The target is basic phospholipase A2 1 from Naja melanoleuca: NLYQFKNMIHCTVPNRPWWHFANYGCYCGRGGKGTPVDDLDRCCQIHDKCYDEAEKISGCWPYIKTYTYESCQGTLTCKDGGKCAASVCDCDRVAANCFARATYNDKNYNIDFNARCQ

The starting antibody Fv, numbered sequentially along each chain, is: VH: EVQLVESGGGLVQPGRSLRLSCTASGFDISFYFISWVRQAPGKGLEWVAEIGMFMREIHTEYAESVKGRFTISRDDSKSIVYLQMNSLRTEDTALYYCTRFNKGNYPHITDDEQNKGVWGKGTTVTVSS VL: DIQMTQSPSSVSASVGDRVTITCRASQSVYSYLNWYQQKPGKAPKLLIYAASNLASGVPSRFSGSGSGTDFTLTISSLQPEDFASYFCQQYFQPPWTFGGGTKVEME

A model of the two together, with the target as the first chain:
């Protein structure tokens, strides 16, 4: 669920609050369109698409589905065998690690969406 | 100009309900987190609730003192944020501010119209018999 | 929840005095800390953001310092318009908690 995803972000990027990723570029924080503005925005685009694929699983609601994972002790590890939980957990794990690798460009926080995300 | 204007305050009896409105102008509320903050007479500031967007989903947060009684919501087409306050108590008596905190002004983000904090003037809620 | 402990709760001071207000977070908020000034009947006004950055239009006699858990607001030479209440607020994670406030009043 989104609570678990926020905790994953805290594990991989402990010095940035999760809300830094809630309104970034064209894809971080809301349904987006256009060309990602940087690699971090591309992380969010991939996460959005990952959730879209998971929603095709019957009864799978990525933002509320609770999964099982091992946190913060070094490596994020998904523990579920069920299709929905495993898929959603993997979406979130990949994104949290992607955020840790990407450069955060302050100028891309809260951009003019209507002008730049076509 | 970026503005927030609160309305809907008044005198109510304990156990009753009241709905506050926060009307935004000069910016698109769908891109921001908007909070309610209250201040009891002669007391400090207490954050109450917040609404925004996270990963394409409406995201809400509540202070522990109001969880289960208050509901924050928004209507993006009208540029209004609502605070539905149920089961009101005398301790809820306060001046209620609607605010957009200056969250985007981490050291590398400028203090411009898109990132500056905004406070309304507040609306008074009095809960008494 | 991150608790913000602000001290002192009040201070009596004279024009020209140096005033120091402290704020302690129950866990690290890194530099995600604001300082506000509030005068009676008015909404809070941002003074300092990100622990140490002066907000636009705020006099240079105001300064902020600290990171992690311990933060300080300093008024280097108090002016008549500085008699007000001051609040710290962390914005690292919700709930966006405020300190209890410090009232700076004329002795």
């Amino acid at each position: 669920n989104l609570y678990q995803f926020k905790n994953m972000i805290h594990c991989t990027v402990p010095n940035r609050p999760w809300w830094h990723f809630a309104n970034y570029g064209c894809y971080c924080g809301r349904g987006g369109k256009g060309t990602p503005v940087d690699d971090l925005d591309r992380c969010c685009q991939i996460h959005d698409k990952c959730y879209d694929e998971a929603e095709k699983i019957s009864g799978c609601w990525p933002y509320i589905k609770t999964y099982t994972y091992e946190s913060c002790q070094g490596t994020l590890t998904c523990k579920d065998g069920g299709k929905c939980a495993a898929s959603v957990c993997d979406c979130d794990r990949v994104a949290a690690n992607c955020f840790a690798r990407a450069t955060y460009n302050d100028k891309n926080y809260n951009i003019d969406f209507n002008a730049r995300c076509q | 100009e970026v503005q927030l204007v609160e309305s809907g305050g008044g005198l109510v009896q304990p156990g009753r309900s009241l709905r506050l409105s926060c009307t935004a102008s000069g910016f698109d509320i769908s891109f921001y987190f908007i909070s309610w903050v209250r201040q009891a007479p002669g007391k400090g500031l207490e954050w109450v609730a917040e609404i925004g967007m996270f990963m394409r989903e409406i995201h809400t947060e509540y202070a522990e003192s109001v969880k289960g009684r208050f509901t924050i919501s928004r209507d993006d087409s009208k540029s209004i944020v609502y605070l539905q306050m149920n089961s009101l108590r005398t301790e809820d008596t306060a001046l209620y501010y609607c605010t957009r905190f200056n969250k985007g002004n981490y050291p590398h983000i400028t203090d411009d119209e898109q990132n500056k904090g905004v406070w309304g003037k507040g609306t008074t809620v009095t809960v008494s018999s | 929840d991150i608790q913000m402990t602000q001290s002192p709760s009040s201070v009596s001071a004279s024009v020209g005095d140096r005033v120091t207000i402290t704020c302690r977070a129950s866990q690290s908020v890194y530099s995600y800390l604001n300082w506000y000034q509030q005068k009676p009947g008015k909404a809070p006004k941002l003074l300092i953001y990100a622990a140490s950055n002066l907000a636009s239009g705020v006099p240079s006699r105001f300064s902020g310092s600290g990171s992690g858990t311990d933060f300080t607001l300093t008024i280097s030479s108090l002016q008549p318009e500085d008699f007000a209440s001051y609040f710290c607020q962390q914005y690292f994670q919700p709930p966006w908690t405020f300190g209890g406030g410090t009232k700076v009043e004329m002795e």

All structures and binding outcomes here are predictions, with no measurements behind them.

Do heavy-chain M55R and Q114R damage the predicted interface? Yes, binding likely suffers badly compared with the starting design, our reference. Heavy-chain M55 nestles against target L2, F5, H47 and F99, while the backbone of heavy-chain Q114 hydrogen-bonds to target N110. With both arginines, the antibody cannot be placed reliably, so there are no new contacts to explain the loss.

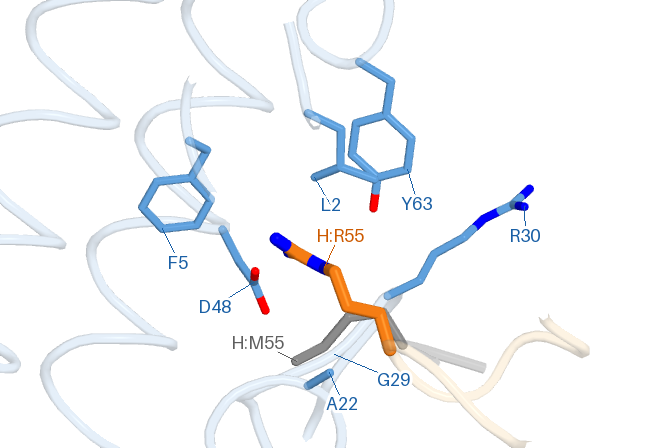
Heavy-chain M55R near target L2, F5 and D48, with the old binder laid onto the new pose, the old side chain gray, the new one orange and target residues blue. Throughout, dashed lines are the polar contacts of just the one model drawn; a bond that most other predictions lack is treated as absent in the text.

Gain, loss or no change from heavy-chain F54I, M55S, E57I and H59Q? A large predicted loss. These CDR-H2 positions cover target L2, F5, K6, I9 and W18, and heavy-chain H59 hydrogen-bonds to that lysine. The candidate has no trustworthy bound arrangement. Removing nonpolar bulk is a plausible cause, but no single substitution can be blamed.

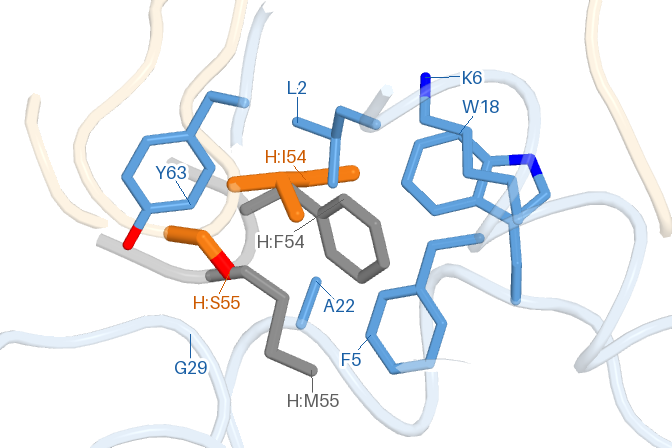
Heavy-chain F54I and M55S among target L2, F5, K6 and W18.

Is predicted binding impaired by heavy-chain Y32N? Yes, probably. The CDR-H1 tyrosine hydrogen-bonds to target N110, whereas asparagine, perhaps too short to reach, finds no lasting partner. Heavy-chain R56 also loses hydrogen bonds to the backbone of target G29 and D48. The reference stays.

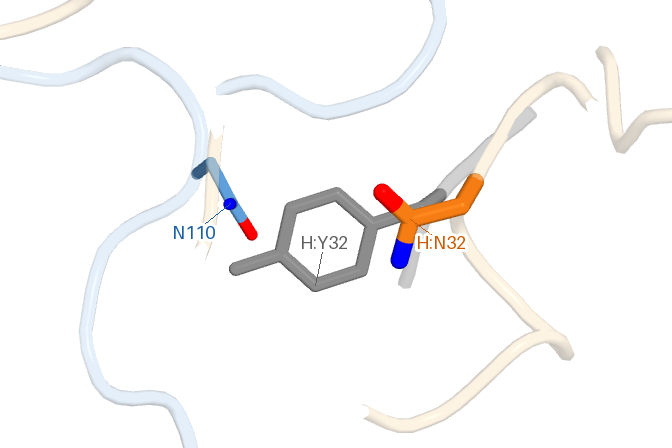
Heavy-chain Y32N beside target N110.

Any binding penalty from heavy-chain F54L? Yes, a large one is predicted. Phenylalanine lies against target L2, F5, K6, I9, W18 and A22, and leucine loses touch with F5, K6 and I9. Since this substitution comes alone, it suggests that being hydrophobic is not enough here: the pocket seems to need the breadth of the ring.

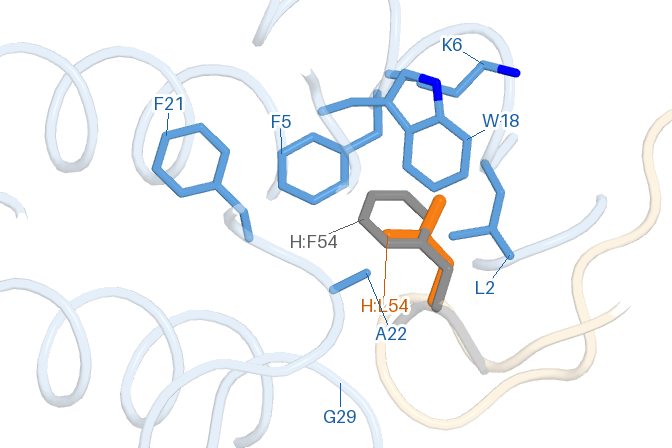
Heavy-chain F54L among target L2, F5, K6, W18 and A22.

Does heavy-chain E57A strengthen or weaken the modelled complex? It is predicted to strengthen it. Glutamate rests against target L2 and Y63 with no salt bridge, and alanine keeps only the Y63 contact. The gain may come from removing a charge that is partly shielded from water with nothing to compensate it. This candidate becomes the reference.

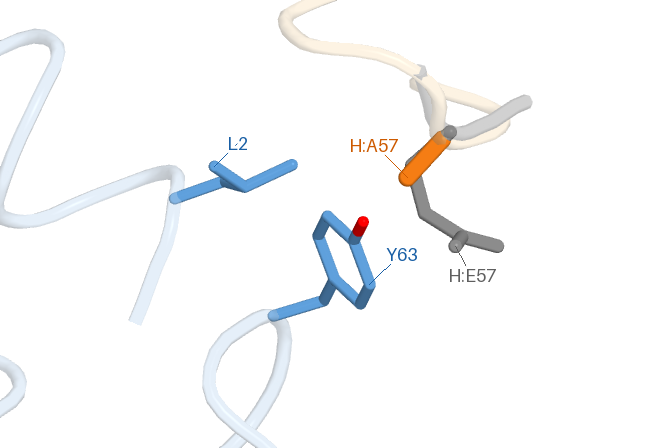
Heavy-chain E57A beside target L2 and Y63.

How does predicted binding shift, if at all, with heavy-chain Q114N and light-chain P94L? It hardly shifts. In CDR-H3, asparagine keeps the backbone hydrogen bond to target N110 but gives up glutamine's other contacts there. In CDR-L3, leucine leans on target W18 as proline does. New hydrogen bonds from heavy-chain S30 to target R30 may offset the losses. Neither substitution is kept.

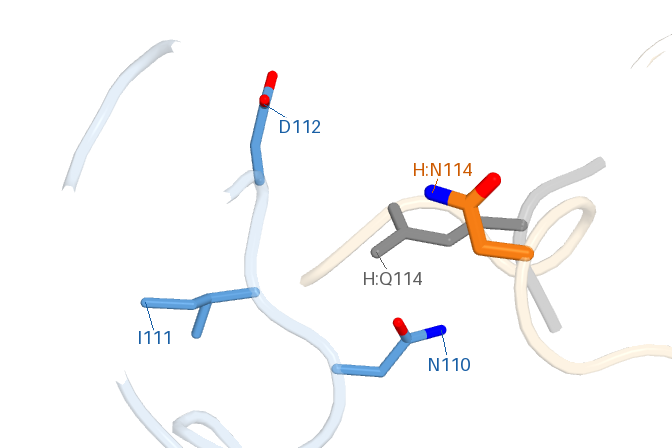
Heavy-chain Q114N near target N110, I111 and D112.

Do light-chain Y91L, F92Y and P94Y damage the modelled interface? Yes, binding likely suffers. Light-chain Y91 lies against target W19 and hydrogen-bonds to it through the backbone, while leucine only grazes it. Light-chain Y92 adds hydrogen bonds to target H10 and P14, and light-chain Y94 meets target W18 and W19. The looser fit at position 91 may outweigh these additions, though the effects cannot be separated.

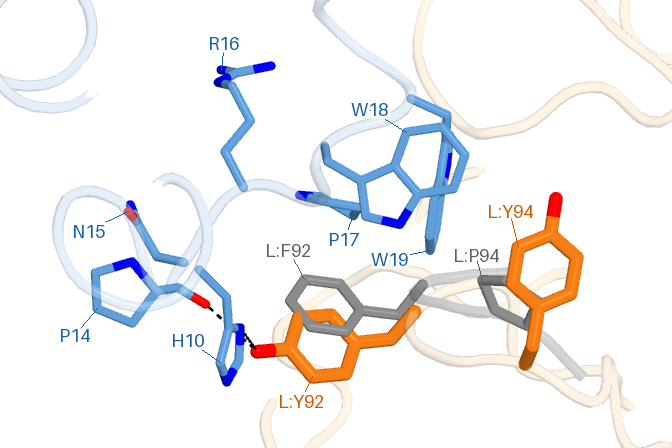
Light-chain F92Y and P94Y near target H10, P14, W18 and W19.

Gain, loss or no change from light-chain F92Y alone? Essentially no change is predicted. Tyrosine again hydrogen-bonds to target H10 and the P14 backbone, but surrenders phenylalanine's contacts with target N15 and R16. This looks like an even trade, and hints that the previous loss involves light-chain position 91 or 94. The reference keeps its phenylalanine.

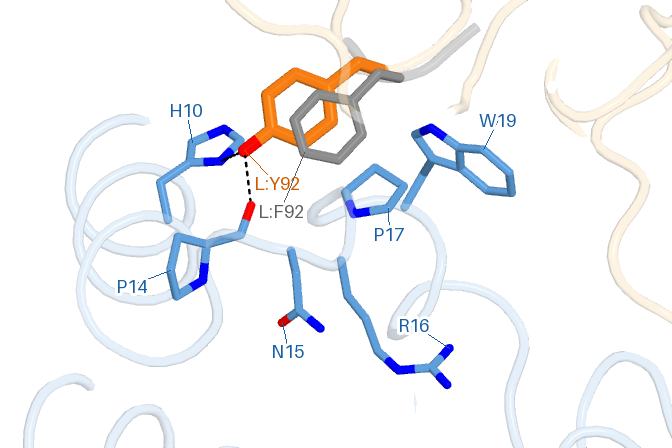
Light-chain F92Y beside target H10, P14, N15, R16 and P17.

Is predicted binding impaired by heavy-chain Q114V and N115E with light-chain F92Q and W96M? Probably so. Both heavy-chain positions lose their hydrogen bonds to target N110. Light-chain Q92 exchanges the ring's contacts along target N15 to P17 for a hydrogen bond to the P14 backbone, while light-chain M96 still touches target W19. The cost may be spread over both chains, and nothing is carried forward.

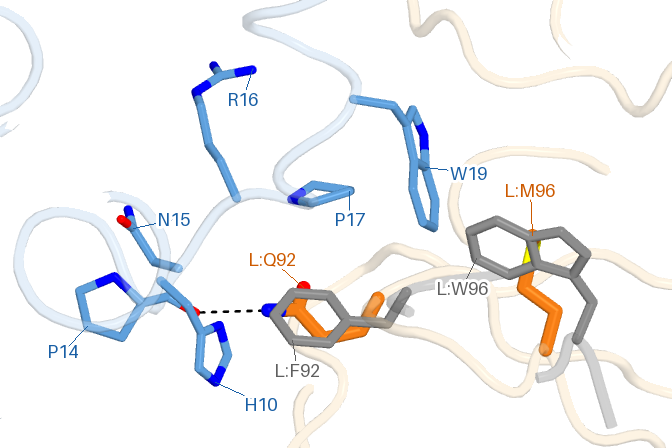
Light-chain F92Q and W96M near target P14, P17 and W19.

Any binding penalty from heavy-chain F31N, M53I, M55R and A57V? None; the prediction is a bonus, and this becomes the reference. Like methionine, heavy-chain R55 lies along target L2, F5 and H47, but it adds a salt bridge to target D48 and hydrogen bonds to H47 and the backbone of Y27 and C44. Arginine's long stem and charged tip appear to suit a greasy pocket that also holds an acid.

Heavy-chain N31 hydrogen-bonds to target R30, which phenylalanine simply rests against. Heavy-chain I53 also meets that arginine, replacing a methionine that scarcely reaches the target, and heavy-chain V57 keeps the contact with target Y63. No substitution earns the credit alone, and since M55R fares badly in the first candidate, its value probably depends on its company.

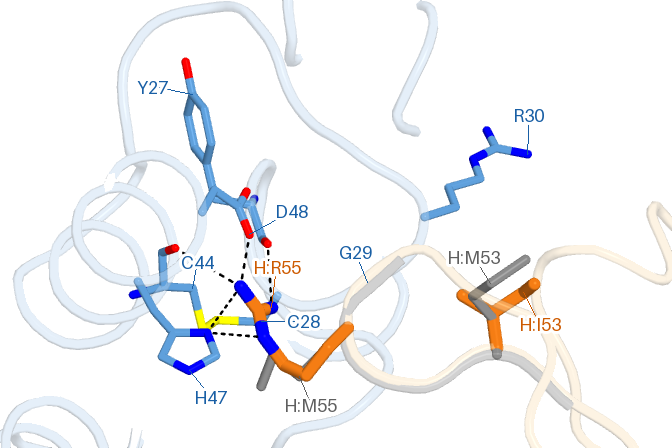
Heavy-chain M55R and M53I among target Y27, R30, C44, H47 and D48.

Do heavy-chain Y106K and Q114R with light-chain S31N strengthen or weaken the modelled complex? They are predicted to strengthen it slightly, and all join the reference. Heavy-chain Q114 has by now drifted out of steady contact, whereas arginine hydrogen-bonds with target N110 and reaches I111. Heavy-chain K106 stays against target D106, a plausible charge match, but loses tyrosine's contacts with target H20 and Y109. Light-chain position 31 has no lasting contact before or after, so it may be a passenger.

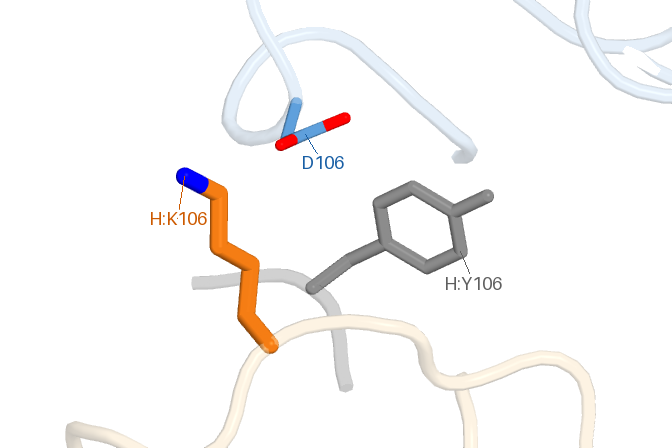
Heavy-chain Y106K beside target D106, with the old binder laid onto the new pose.

How does predicted binding shift, if at all, with heavy-chain Y32H and V57A? It shifts downward. Histidine gains a hydrogen bond to target N110, which tyrosine now only brushes, and alanine touches target Y63 as valine does, so the local contacts do not explain the result. Elsewhere, heavy-chain R114 leaves target I111 and light-chain Y32 loses its hydrogen bond to target H20, which may contribute.

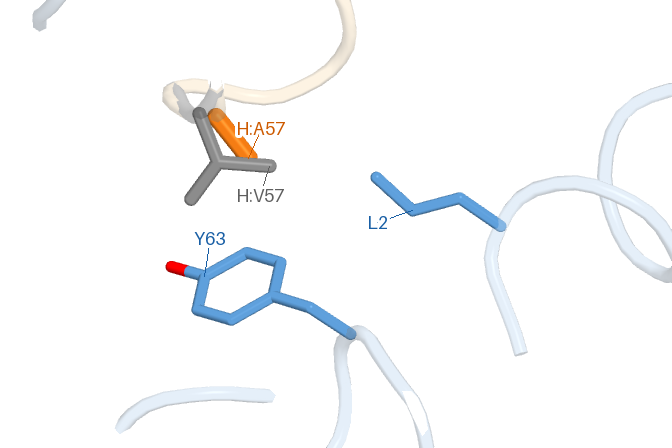
Heavy-chain V57A beside target L2 and Y63.

Do heavy-chain N105K and light-chain Y30T damage the predicted interface? Yes, binding likely suffers a little. The lysine forms a salt bridge with target D106, which asparagine hardly reaches, but it also approaches the like charge of target R16. In CDR-L1, threonine gives up tyrosine's snug fit against target P14 and N15 and its hydrogen bond to the P14 backbone. The new salt bridge apparently cannot cover these costs, and the reference stands.

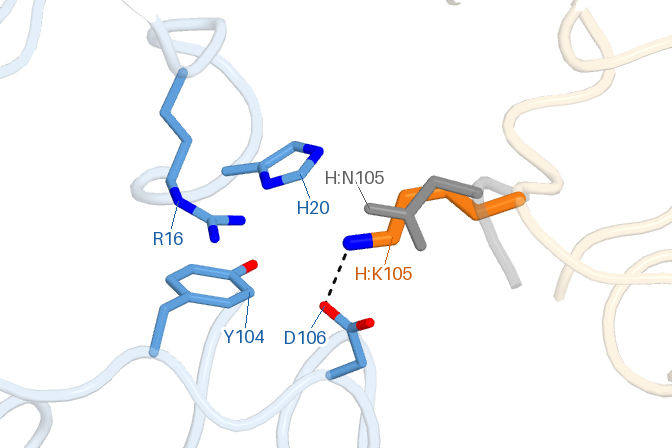
Heavy-chain N105K among target R16, H20 and D106.

Gain, loss or no change from light-chain Y91I and W96D? A slight predicted gain, and both enter the reference. Isoleucine preserves tyrosine's contact and backbone hydrogen bond with target W19, unlike the leucine tried earlier. Aspartate abandons tryptophan's contact with the same residue, and heavy-chain H59 lets go of target K6. The contacts offer no clear reason for the improvement.

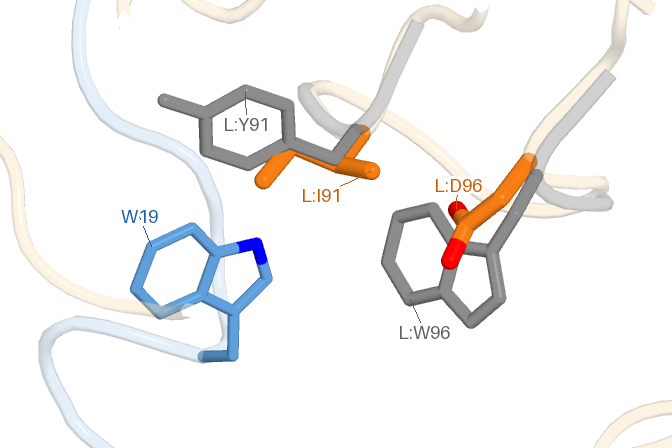
Light-chain Y91I and W96D beside target W19.

Is predicted binding impaired by heavy-chain R55M and R56W with light-chain F92L? Yes, severely. Methionine still touches target L2 and H47 but cannot form the salt bridge to D48. Tryptophan stays against target R30 and G31 but forfeits the salt bridges to D48 and D52 and the hydrogen bond to Y63. Light-chain L92 also loses target H10 and N15. Leaving the target's acids unpaired is a likely cause, although these substitutions are not tested separately.

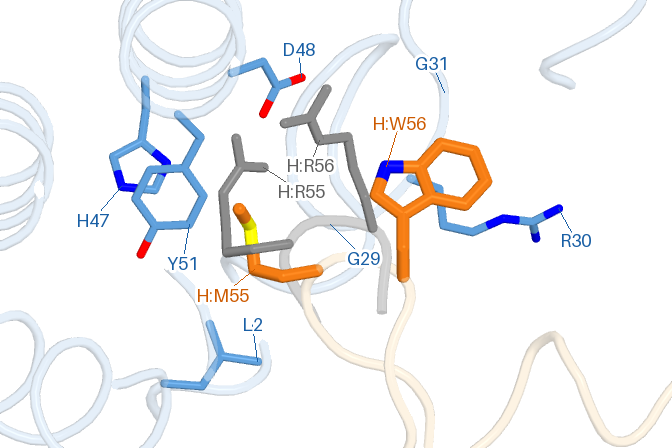
Heavy-chain R55M and R56W among target L2, R30, G31, H47 and D48.

The best design overall is the reference that gains light-chain Y91I and W96D, and it is predicted to bind far better than the start. It also carries light-chain S31N and heavy-chain F31N, M53I, M55R, E57V, Y106K and Q114R.

Its sequence is: VH: EVQLVESGGGLVQPGRSLRLSCTASGFDISNYFISWVRQAPGKGLEWVAEIGIFRRVIHTEYAESVKGRFTISRDDSKSIVYLQMNSLRTEDTALYYCTRFNKGNKPHITDDERNKGVWGKGTTVTVSS VL: DIQMTQSPSSVSASVGDRVTITCRASQSVYNYLNWYQQKPGKAPKLLIYAASNLASGVPSRFSGSGSGTDFTLTISSLQPEDFASYFCQQIFQPPDTFGGGTKVEME

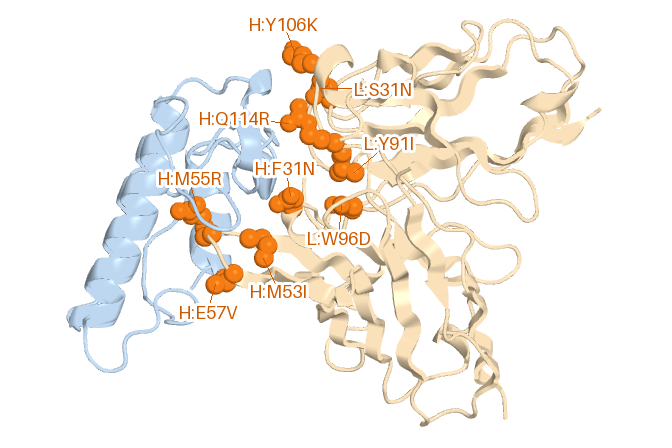
The whole final complex, with the target pale blue, the binder pale orange and side chains that differ from the start as orange spheres.

What, then, does this target want from a binder? The predictions favor an interface centered on heavy-chain CDR-H2: an aromatic ring at 54 for the pocket around target F5, I9 and W18, arginines at 55 and 56 for target D48 and D52, and a small, uncharged side chain at 57. Arginine at 55 is favored only in designs that also carry heavy-chain N31, I53 and V57. Nearby, heavy-chain D28, S30 and N31 offer acidic and polar partners to target R30, while heavy-chain R114 engages target N110 and I111. On the light chain, the predictions favor aromatics at 30, 32 and 92 along target P14 to H20, and a hydrophobic residue at 91 that keeps its backbone hydrogen bond to target W19.

They argue most clearly against shrinking heavy-chain F54 or leaving an acid at heavy-chain 57. With less certainty about the individual residues, they also discourage removing the paired CDR-H2 arginines or replacing heavy-chain Y32 or light-chain Y30. An added hydrogen bond or salt bridge does not guarantee a predicted gain, so weigh each against the contacts given up to make it.